Mutating a nanobody against an exo-alpha-sialidase

The target was an exo-alpha-sialidase from Rhodospirillales, possibly a single domain of it: MTIALVDGFFTEAGSSDQVSLKDRFNLSLHGNFTATVVLQRSFDRGVTWHAVEALTAPIQTTGDEPEAYVNYRLSCTSYTAGPVFYRLSQ

The starting nanobody, numbered sequentially along its chain, was: EVKLVESGGGLVQPGGSLRLSCAASGSLSNFVLLGWYRQTPGKQRDLVADITSLGYTNYGDSVKGRFTISRDNTKNTVYLQMNSLKPEDTAVYYCYGMDYDVNEYWGQGTQVTVSS

The predicted pose of the binder on its target:
Amino acid sequence: MTIALVDGFFTEAGSSDQVSLKDRFNLSLHGNFTATVVLQRSFDRGVTWHAVEALTAPIQTTGDEPEAYVNYRLSCTSYTAGPVFYRLSQ
Amino acid sequence: EVKLVESGGGLVQPGGSLRLSCAASGSLSNFVLLGWYRQTPGKQRDLVADITSLGYTNYGDSVKGRFTISRDNTKNTVYLQMNSLKPEDTAVYYCYGMDYDVNEYWGQGTQVTVSS
Repeated sequence: MTIALVDGFFTEAGSSDQVSLKDRFNLSLHGNFTATVVLQRSFDRGVTWHAVEALTAPIQTTGDEPEAYVNYRLSCTSYTAGPVFYRLSQ
Repeated sequence: EVKLVESGGGLVQPGGSLRLSCAASGSLSNFVLLGWYRQTPGKQRDLVADITSLGYTNYGDSVKGRFTISRDNTKNTVYLQMNSLKPEDTAVYYCYGMDYDVNEYWGQGTQVTVSS
């Protein structure tokens, strides 16, 4: 069984690595930051991306992806202060 | 075509209040993120406030407690209520939006001047 995990931090605008997620997954943002991070998904293996939710504060939550082979990433679209620590996993 | 149009800028004395409006050409439900940025000449645009599709808000440090972002989905309009205005708030204020295809949109800007 392969563990799906992307973790890291933002210290500037940019995107995380992508990860394939199916069914329940974890989303964690933490740190003392001022930044906008957008949870994105792709149905075409990372060619085009669609916003799922914009996140502007620390959050510990879960998501649910009913379709197989959907890739997710976090994209920091605006960054003022951080770091922004993140984790996408299942 | 998506358009964002700001209004409500002007000249106001220190301590005064002003409300900016941003009218969207389509439904606000098309945006995952809406917000306000401001810019002074020769400087980068700074976040003033943003609001997510779920209603979560974030504010720049210098405006917390004084400014409030809100939206009215029935009028397709985003508002910035600015209270206790200071000369440092003088800037061009831009409406900002990001849609669910991760396209970004900017208004033309409205000037706010806080001066005695």

All structures and effects described here were computed, and none was measured in a laboratory.

V32Q+N58D+D99L was predicted to impair binding severely. In the starting baseline, V32 in CDR1 lay against the target's A51, E53 and A54, N58 in CDR2 rested on its T56, and D99 in CDR3 grazed its A51. The variant could not be placed reliably on the target, so no new contacts could be read and no single mutation blamed.

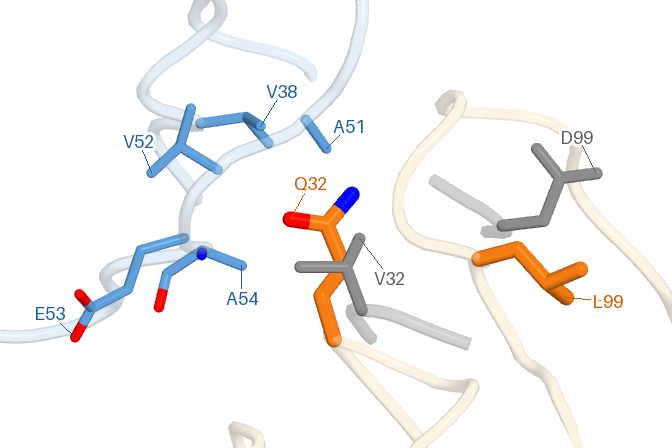
V32Q and D99L near the target's A51, E53 and A54, with old side chains in gray, new ones in orange and target residues in blue. Each close-up shows one of several predicted models, with close polar atoms joined by dashes; some don't hold up in repeat predictions, and the text doesn't count them.

L54G+D101Y+V102M left predicted binding about the same. G54 in CDR2 replaced leucine's packing against the target's E53 with a backbone hydrogen bond. In CDR3, Y101 lost aspartate's hydrogen bond to the target's H50, and M102 left target residues W49, H50 and A51 for V38 and T77. The nanobody shifted, moving its L33 and D50 from the target's T36 to T56. Gains and losses may have cancelled, and the baseline stayed.

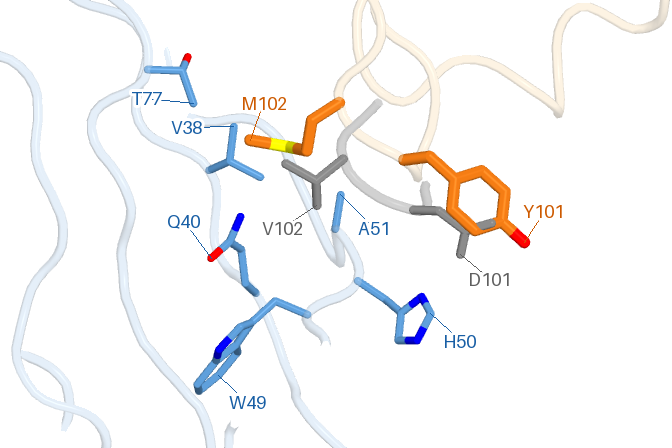
V102M and D101Y with the target's V38, Q40, W49, H50, A51 and T77.

T52M, in CDR2, was predicted to improve binding and became the baseline. Threonine had touched the target's A54, whereas the longer, flexible methionine reached its L55 and T56. The nanobody's L33 and D50 again moved from target T36 to T56, and its V102 lost touch with target H50. A similar shift had just brought no benefit, so methionine's own packing was the likelier source of the gain.

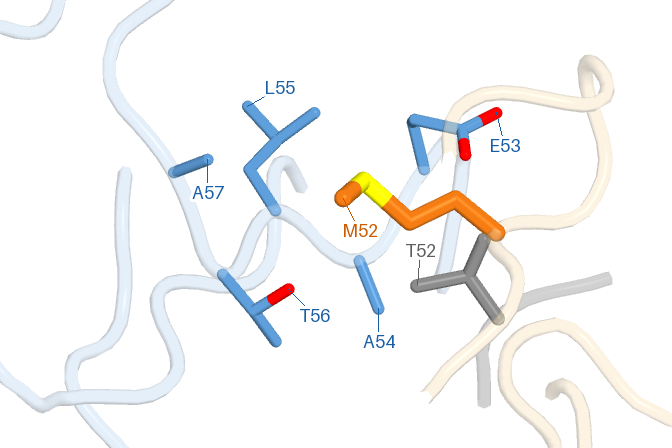
T52M beside the target's E53, A54, L55, T56 and A57.

With L54Y, binding was predicted to be greatly impaired. Leucine had leaned on the target's E53, but the tyrosine variant had no dependable docked structure. A rigid aromatic ring may have been too bulky there, though no contacts were available to confirm it.

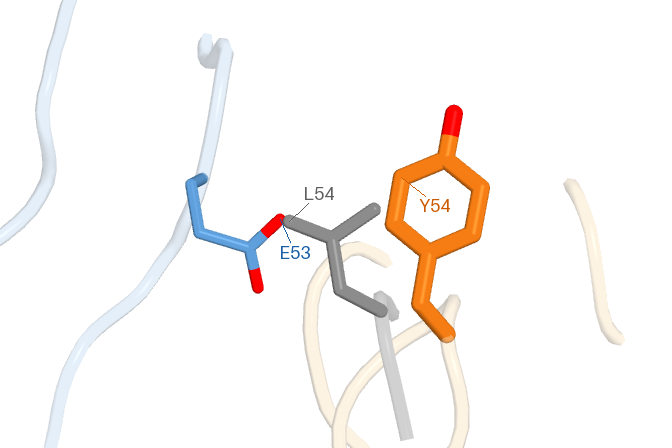
L54Y near the target's E53, with the variant laid onto the earlier design's pose.

L54K was also predicted to impair binding sharply. A positive lysine might seem a natural partner for the target's negative E53, which leucine had only touched. On this baseline, however, the variant's position was too uncertain to show any pairing or explain the loss.

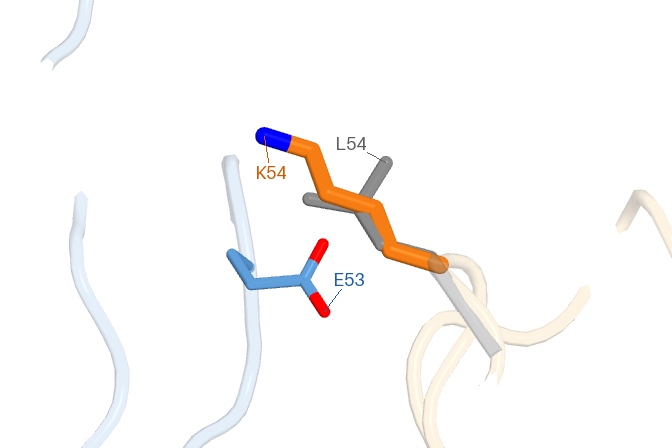
L54K beside the target's E53.

M52T+Y56N+N58L, all in CDR2, was predicted to improve binding. The restored T52 left the target's L55 and T56 and returned to A54. N56 gave up tyrosine's contact with target I59 and only skimmed target T56. Asparagine 58 had hydrogen-bonded to the backbone of target T56 and touched A57, whereas L58 spread across T34, A35 and T56.

The nanobody shifted, returning its L33 and D50 to the target's T36 and bringing V102 against Q40, while its V32 and L33 left A54. Leucine plausibly suited the methyl groups of the threonines and alanine beneath it, although its contribution was not isolated. This variant became the baseline.

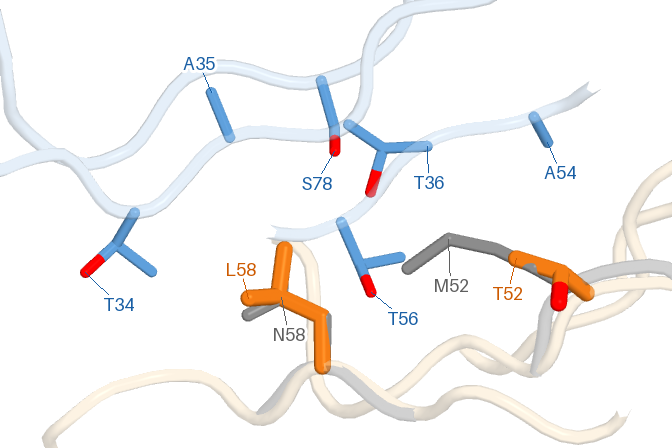
N58L and M52T with the target's T34, A35, T36, A54 and T56, the old binder laid onto the new pose.

Predicted binding improved with L54K+T57I+D101N, and all three mutations were carried forward. K54 kept leucine's contact with the target's E53 and added a salt bridge. I57 in CDR2, like the threonine before it, hardly met target T56, and N101 preserved the hydrogen bond to target H50 while shedding a negative charge. The salt bridge was an appealing explanation, but L54K alone had been predicted to do harm earlier. Any benefit from it probably depended on the altered CDR2 or the accompanying mutations.

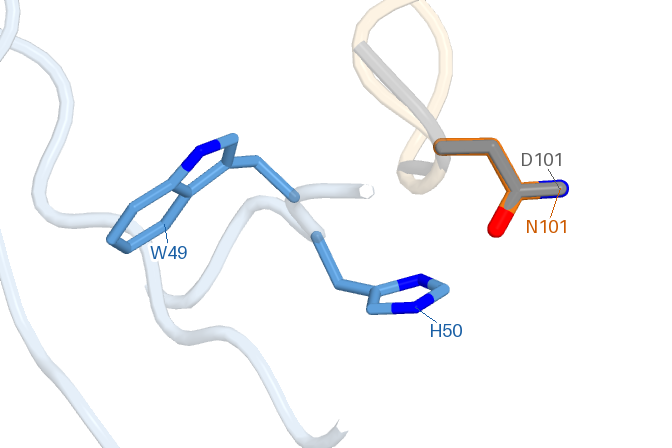
D101N beside the target's W49 and H50.

K54R+L58S+N101D was predicted to impair binding heavily. R54 retained the salt bridge to the target's E53, and D101 still hydrogen-bonded to its H50. The visible loss was at nanobody position 58, where the small, polar serine reached target T56 but no longer covered T34 and A35. That suggested the leucine mattered, though arginine's shape or the restored negative charge could also have contributed.

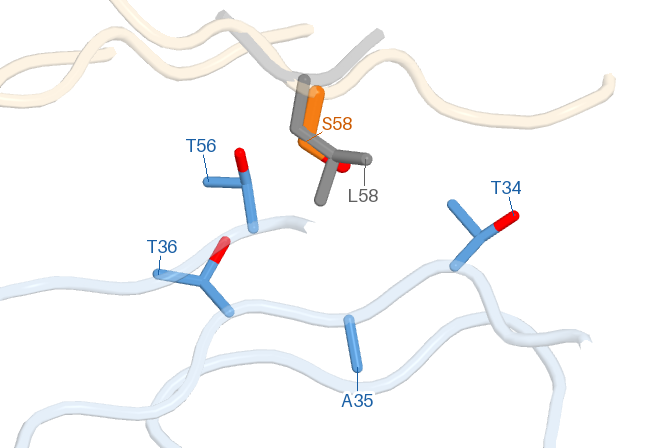
L58S facing the target's T34, A35, T36 and T56.

A large impairment of binding was predicted for D50H+I57N+L58S as well. The new histidine in CDR2 lay against the target's T36 and kept aspartate's hydrogen bond to it, while N57 remained at the fringe of target T56. S58 again uncovered the target's T34 and A35. Elsewhere, the nanobody's L33 gained target A54 and its V102 lost Q40. The repeated loss with serine strengthened the case for leucine, without clearing the histidine.

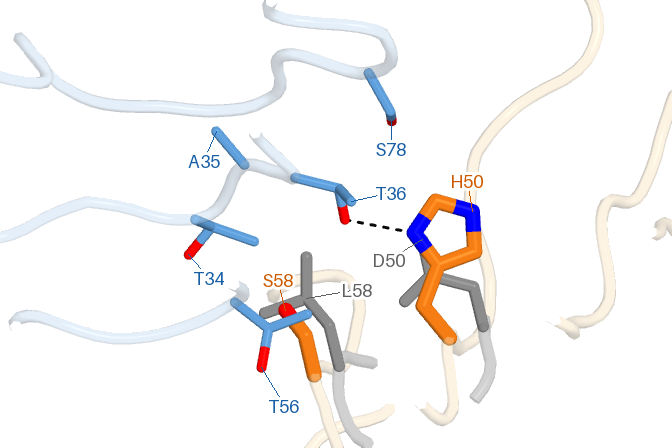
L58S and D50H with the target's T34, A35, T36, T56 and S78.

L33F+D50L+V102I was predicted to impair binding drastically. In the baseline, L33 in CDR1 and D50 both met the target's T36, and V102 nestled among its Q40, W49, H50 and A51. The mutations enlarged two well-placed side chains and removed a hydrogen-bonding group. No trustworthy complex emerged, so their separate effects were unknown.

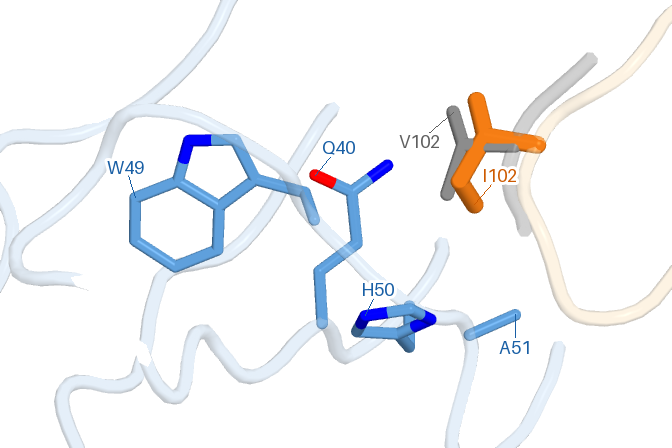
V102I among the target's Q40, W49, H50 and A51.

T52Y on its own was predicted to impair binding strongly. The compact threonine had sat against the target's A54, and with tyrosine the nanobody found no convincing placement. Since methionine had been accepted on an earlier baseline, the difficulty may have been the ring's width and rigidity more than added length.

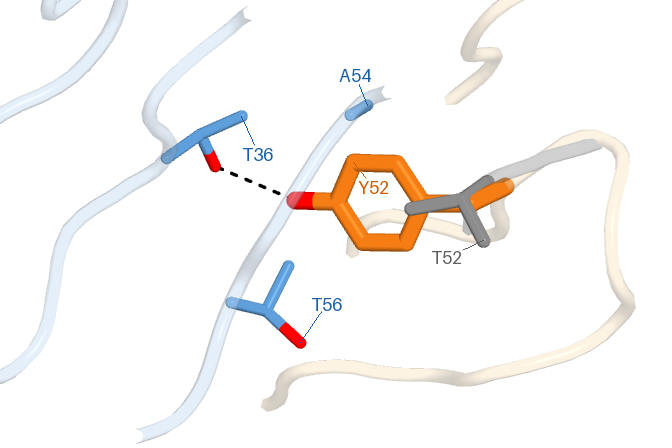
T52Y near the target's T36, A54 and T56.

For V32M+I57V+Y59R, the prediction was again much impaired binding. M32 kept valine's contacts with the target's A51 and E53 and extended to V52 and A54, while the nanobody's M98 gained target V38. In CDR2, positions 57 and 59 stayed peripheral, just brushing target T56 and T34 respectively. The contacts did not explain the loss, and a broader footprint was evidently no guarantee of a better design.

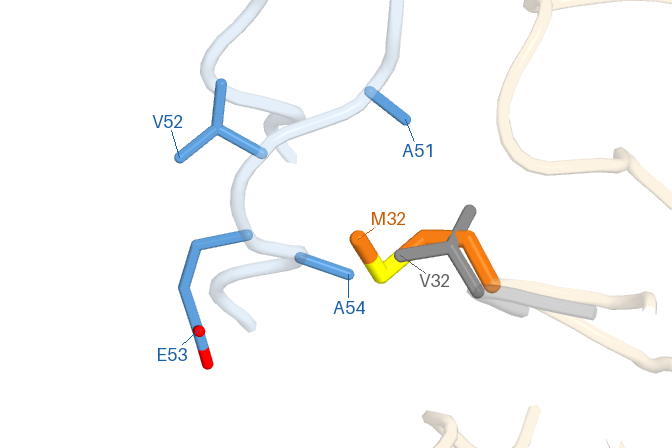
V32M against the target's A51, V52, E53 and A54.

D50F was predicted to impair binding markedly. Phenylalanine lay against the target's T36 but could not hydrogen-bond to its hydroxyl as aspartate had. The nanobody's V32 and L33 both gained contact with target A54, which apparently did not make up for losing the small polar side chain.

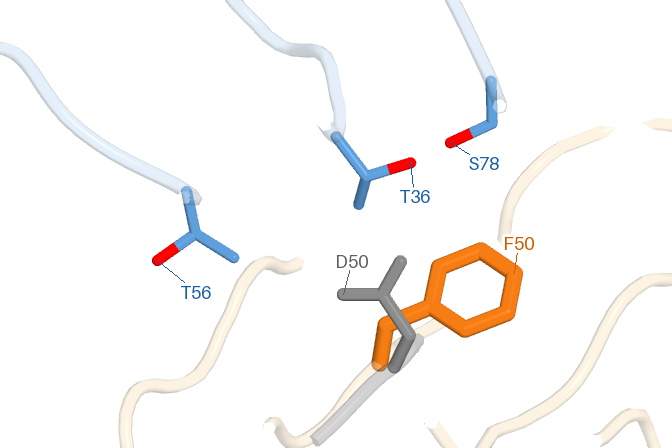
D50F with the target's T36, T56 and S78.

The milder-looking D50Q was likewise predicted to impair binding greatly. Glutamine still hydrogen-bonded to the target's T36, so the contacts offered no explanation. Being longer and uncharged, it suggested that this site needed aspartate's short reach, its charge or both.

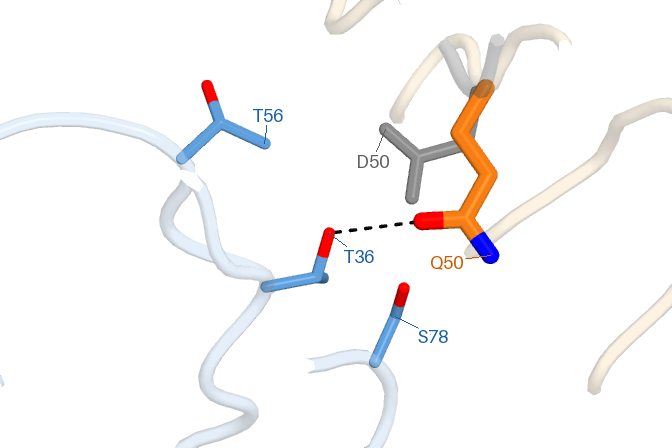
D50Q with the target's T36, T56 and S78.

N56T+L58I+Y100W was predicted to leave binding essentially unchanged. The nanobody's new T56 hydrogen-bonded to the target's T56, which asparagine had scarcely reached. I58 covered target T34, A35 and T56 as leucine had, and W100 in CDR3 kept tyrosine's packing and backbone hydrogen bond with target A51. The nanobody's Y37 and D50 also formed hydrogen bonds to target S78. These additions brought no net gain, so the baseline stayed, but isoleucine appeared to be an acceptable substitute at 58.

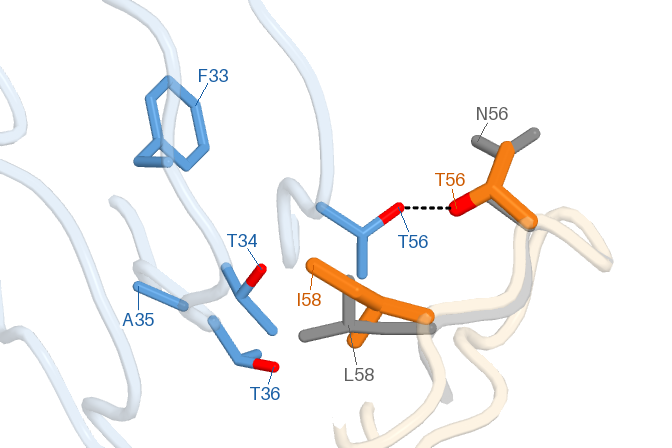
L58I and N56T with the target's F33, T34, A35, T36 and T56.

D50L, this time alone, was predicted to impair binding severely. Leucine lost the hydrogen bond to the target's T36 and made only glancing contact with T36 and S78, although the nanobody's L33 picked up target A54. As leucine is roughly similar to aspartate in shape, the result pointed to a need for the carboxylate itself.

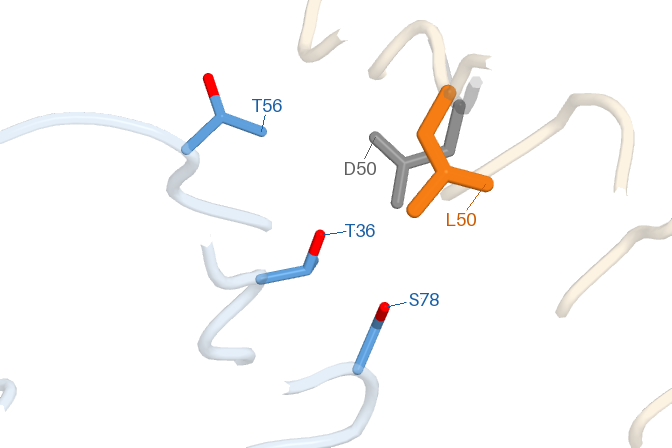
D50L with the target's T36, T56 and S78.

Y100F made little difference to predicted binding and was not kept. Like tyrosine, phenylalanine rested against the target's A51 and formed a backbone-to-backbone hydrogen bond with it. That bond needs no side-chain hydroxyl, which probably helped explain why different aromatic residues were tolerated here.

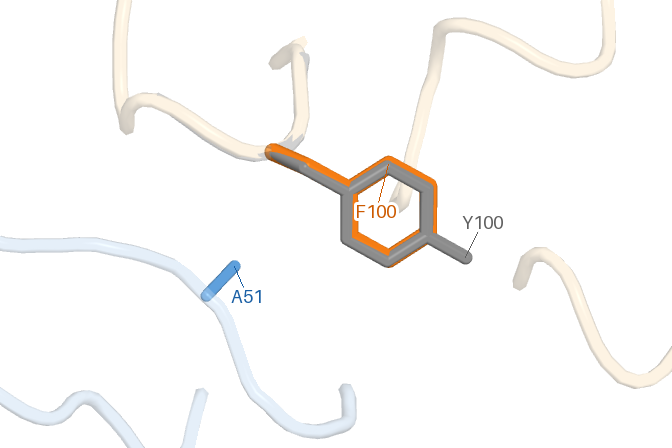
Y100F beside the target's A51.

The best design overall carried L54K+Y56N+T57I+N58L+D101N, with threonine restored at 52. It was predicted to bind far better than the starting nanobody, with a confidently modelled interface. Its sequence was: EVKLVESGGGLVQPGGSLRLSCAASGSLSNFVLLGWYRQTPGKQRDLVADITSKGNILYGDSVKGRFTISRDNTKNTVYLQMNSLKPEDTAVYYCYGMDYNVNEYWGQGTQVTVSS

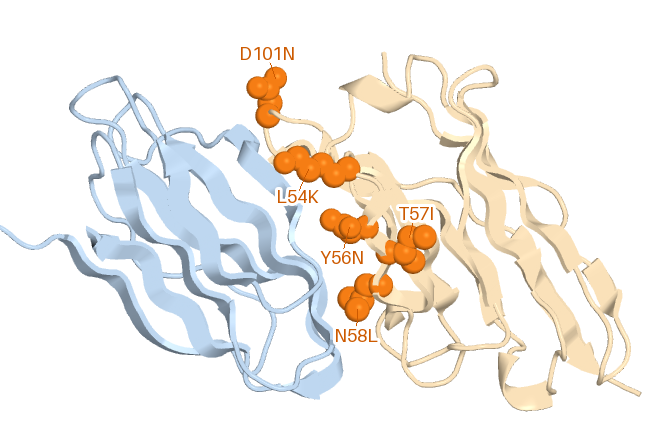
The whole final complex, with the target in pale blue, the nanobody in pale orange and the side chains that differ from the start as orange spheres.

On this target's largely strand-built surface, the predictions most clearly favored aspartate at nanobody position 50, hydrogen-bonded to target T36. Phenylalanine, glutamine and leucine each did badly as single replacements. At nanobody position 58 they favored a branched hydrophobic side chain, leucine or isoleucine, over target T34, A35 and T56, although that evidence came only from combined mutations. Lysine at 54, paired with target E53, suited the final design but not an earlier one. A compact threonine at 52 fitted against target A54, while methionine worked in a shifted pose.

In CDR3, the predictions were compatible with any of the aromatic residues tried at 100, whose backbone bonded to target A51. They favored designs with a hydrogen bond from 101 to target H50, asparagine in the best one, and V102 among target Q40, W49, H50 and A51. Further support came from the nanobody's V32 on target A51 and E53, L33 on T36 and M98 on T77, and from framework residues L47 on S78 and D61 hydrogen-bonded to T34, though none of these was tested alone.

The predictions argued against replacing the nanobody's D50, putting tyrosine at its position 52 or 54, or shrinking its residue 58 to serine. They also gave no reason to value extra contacts or hydrogen bonds for their own sake.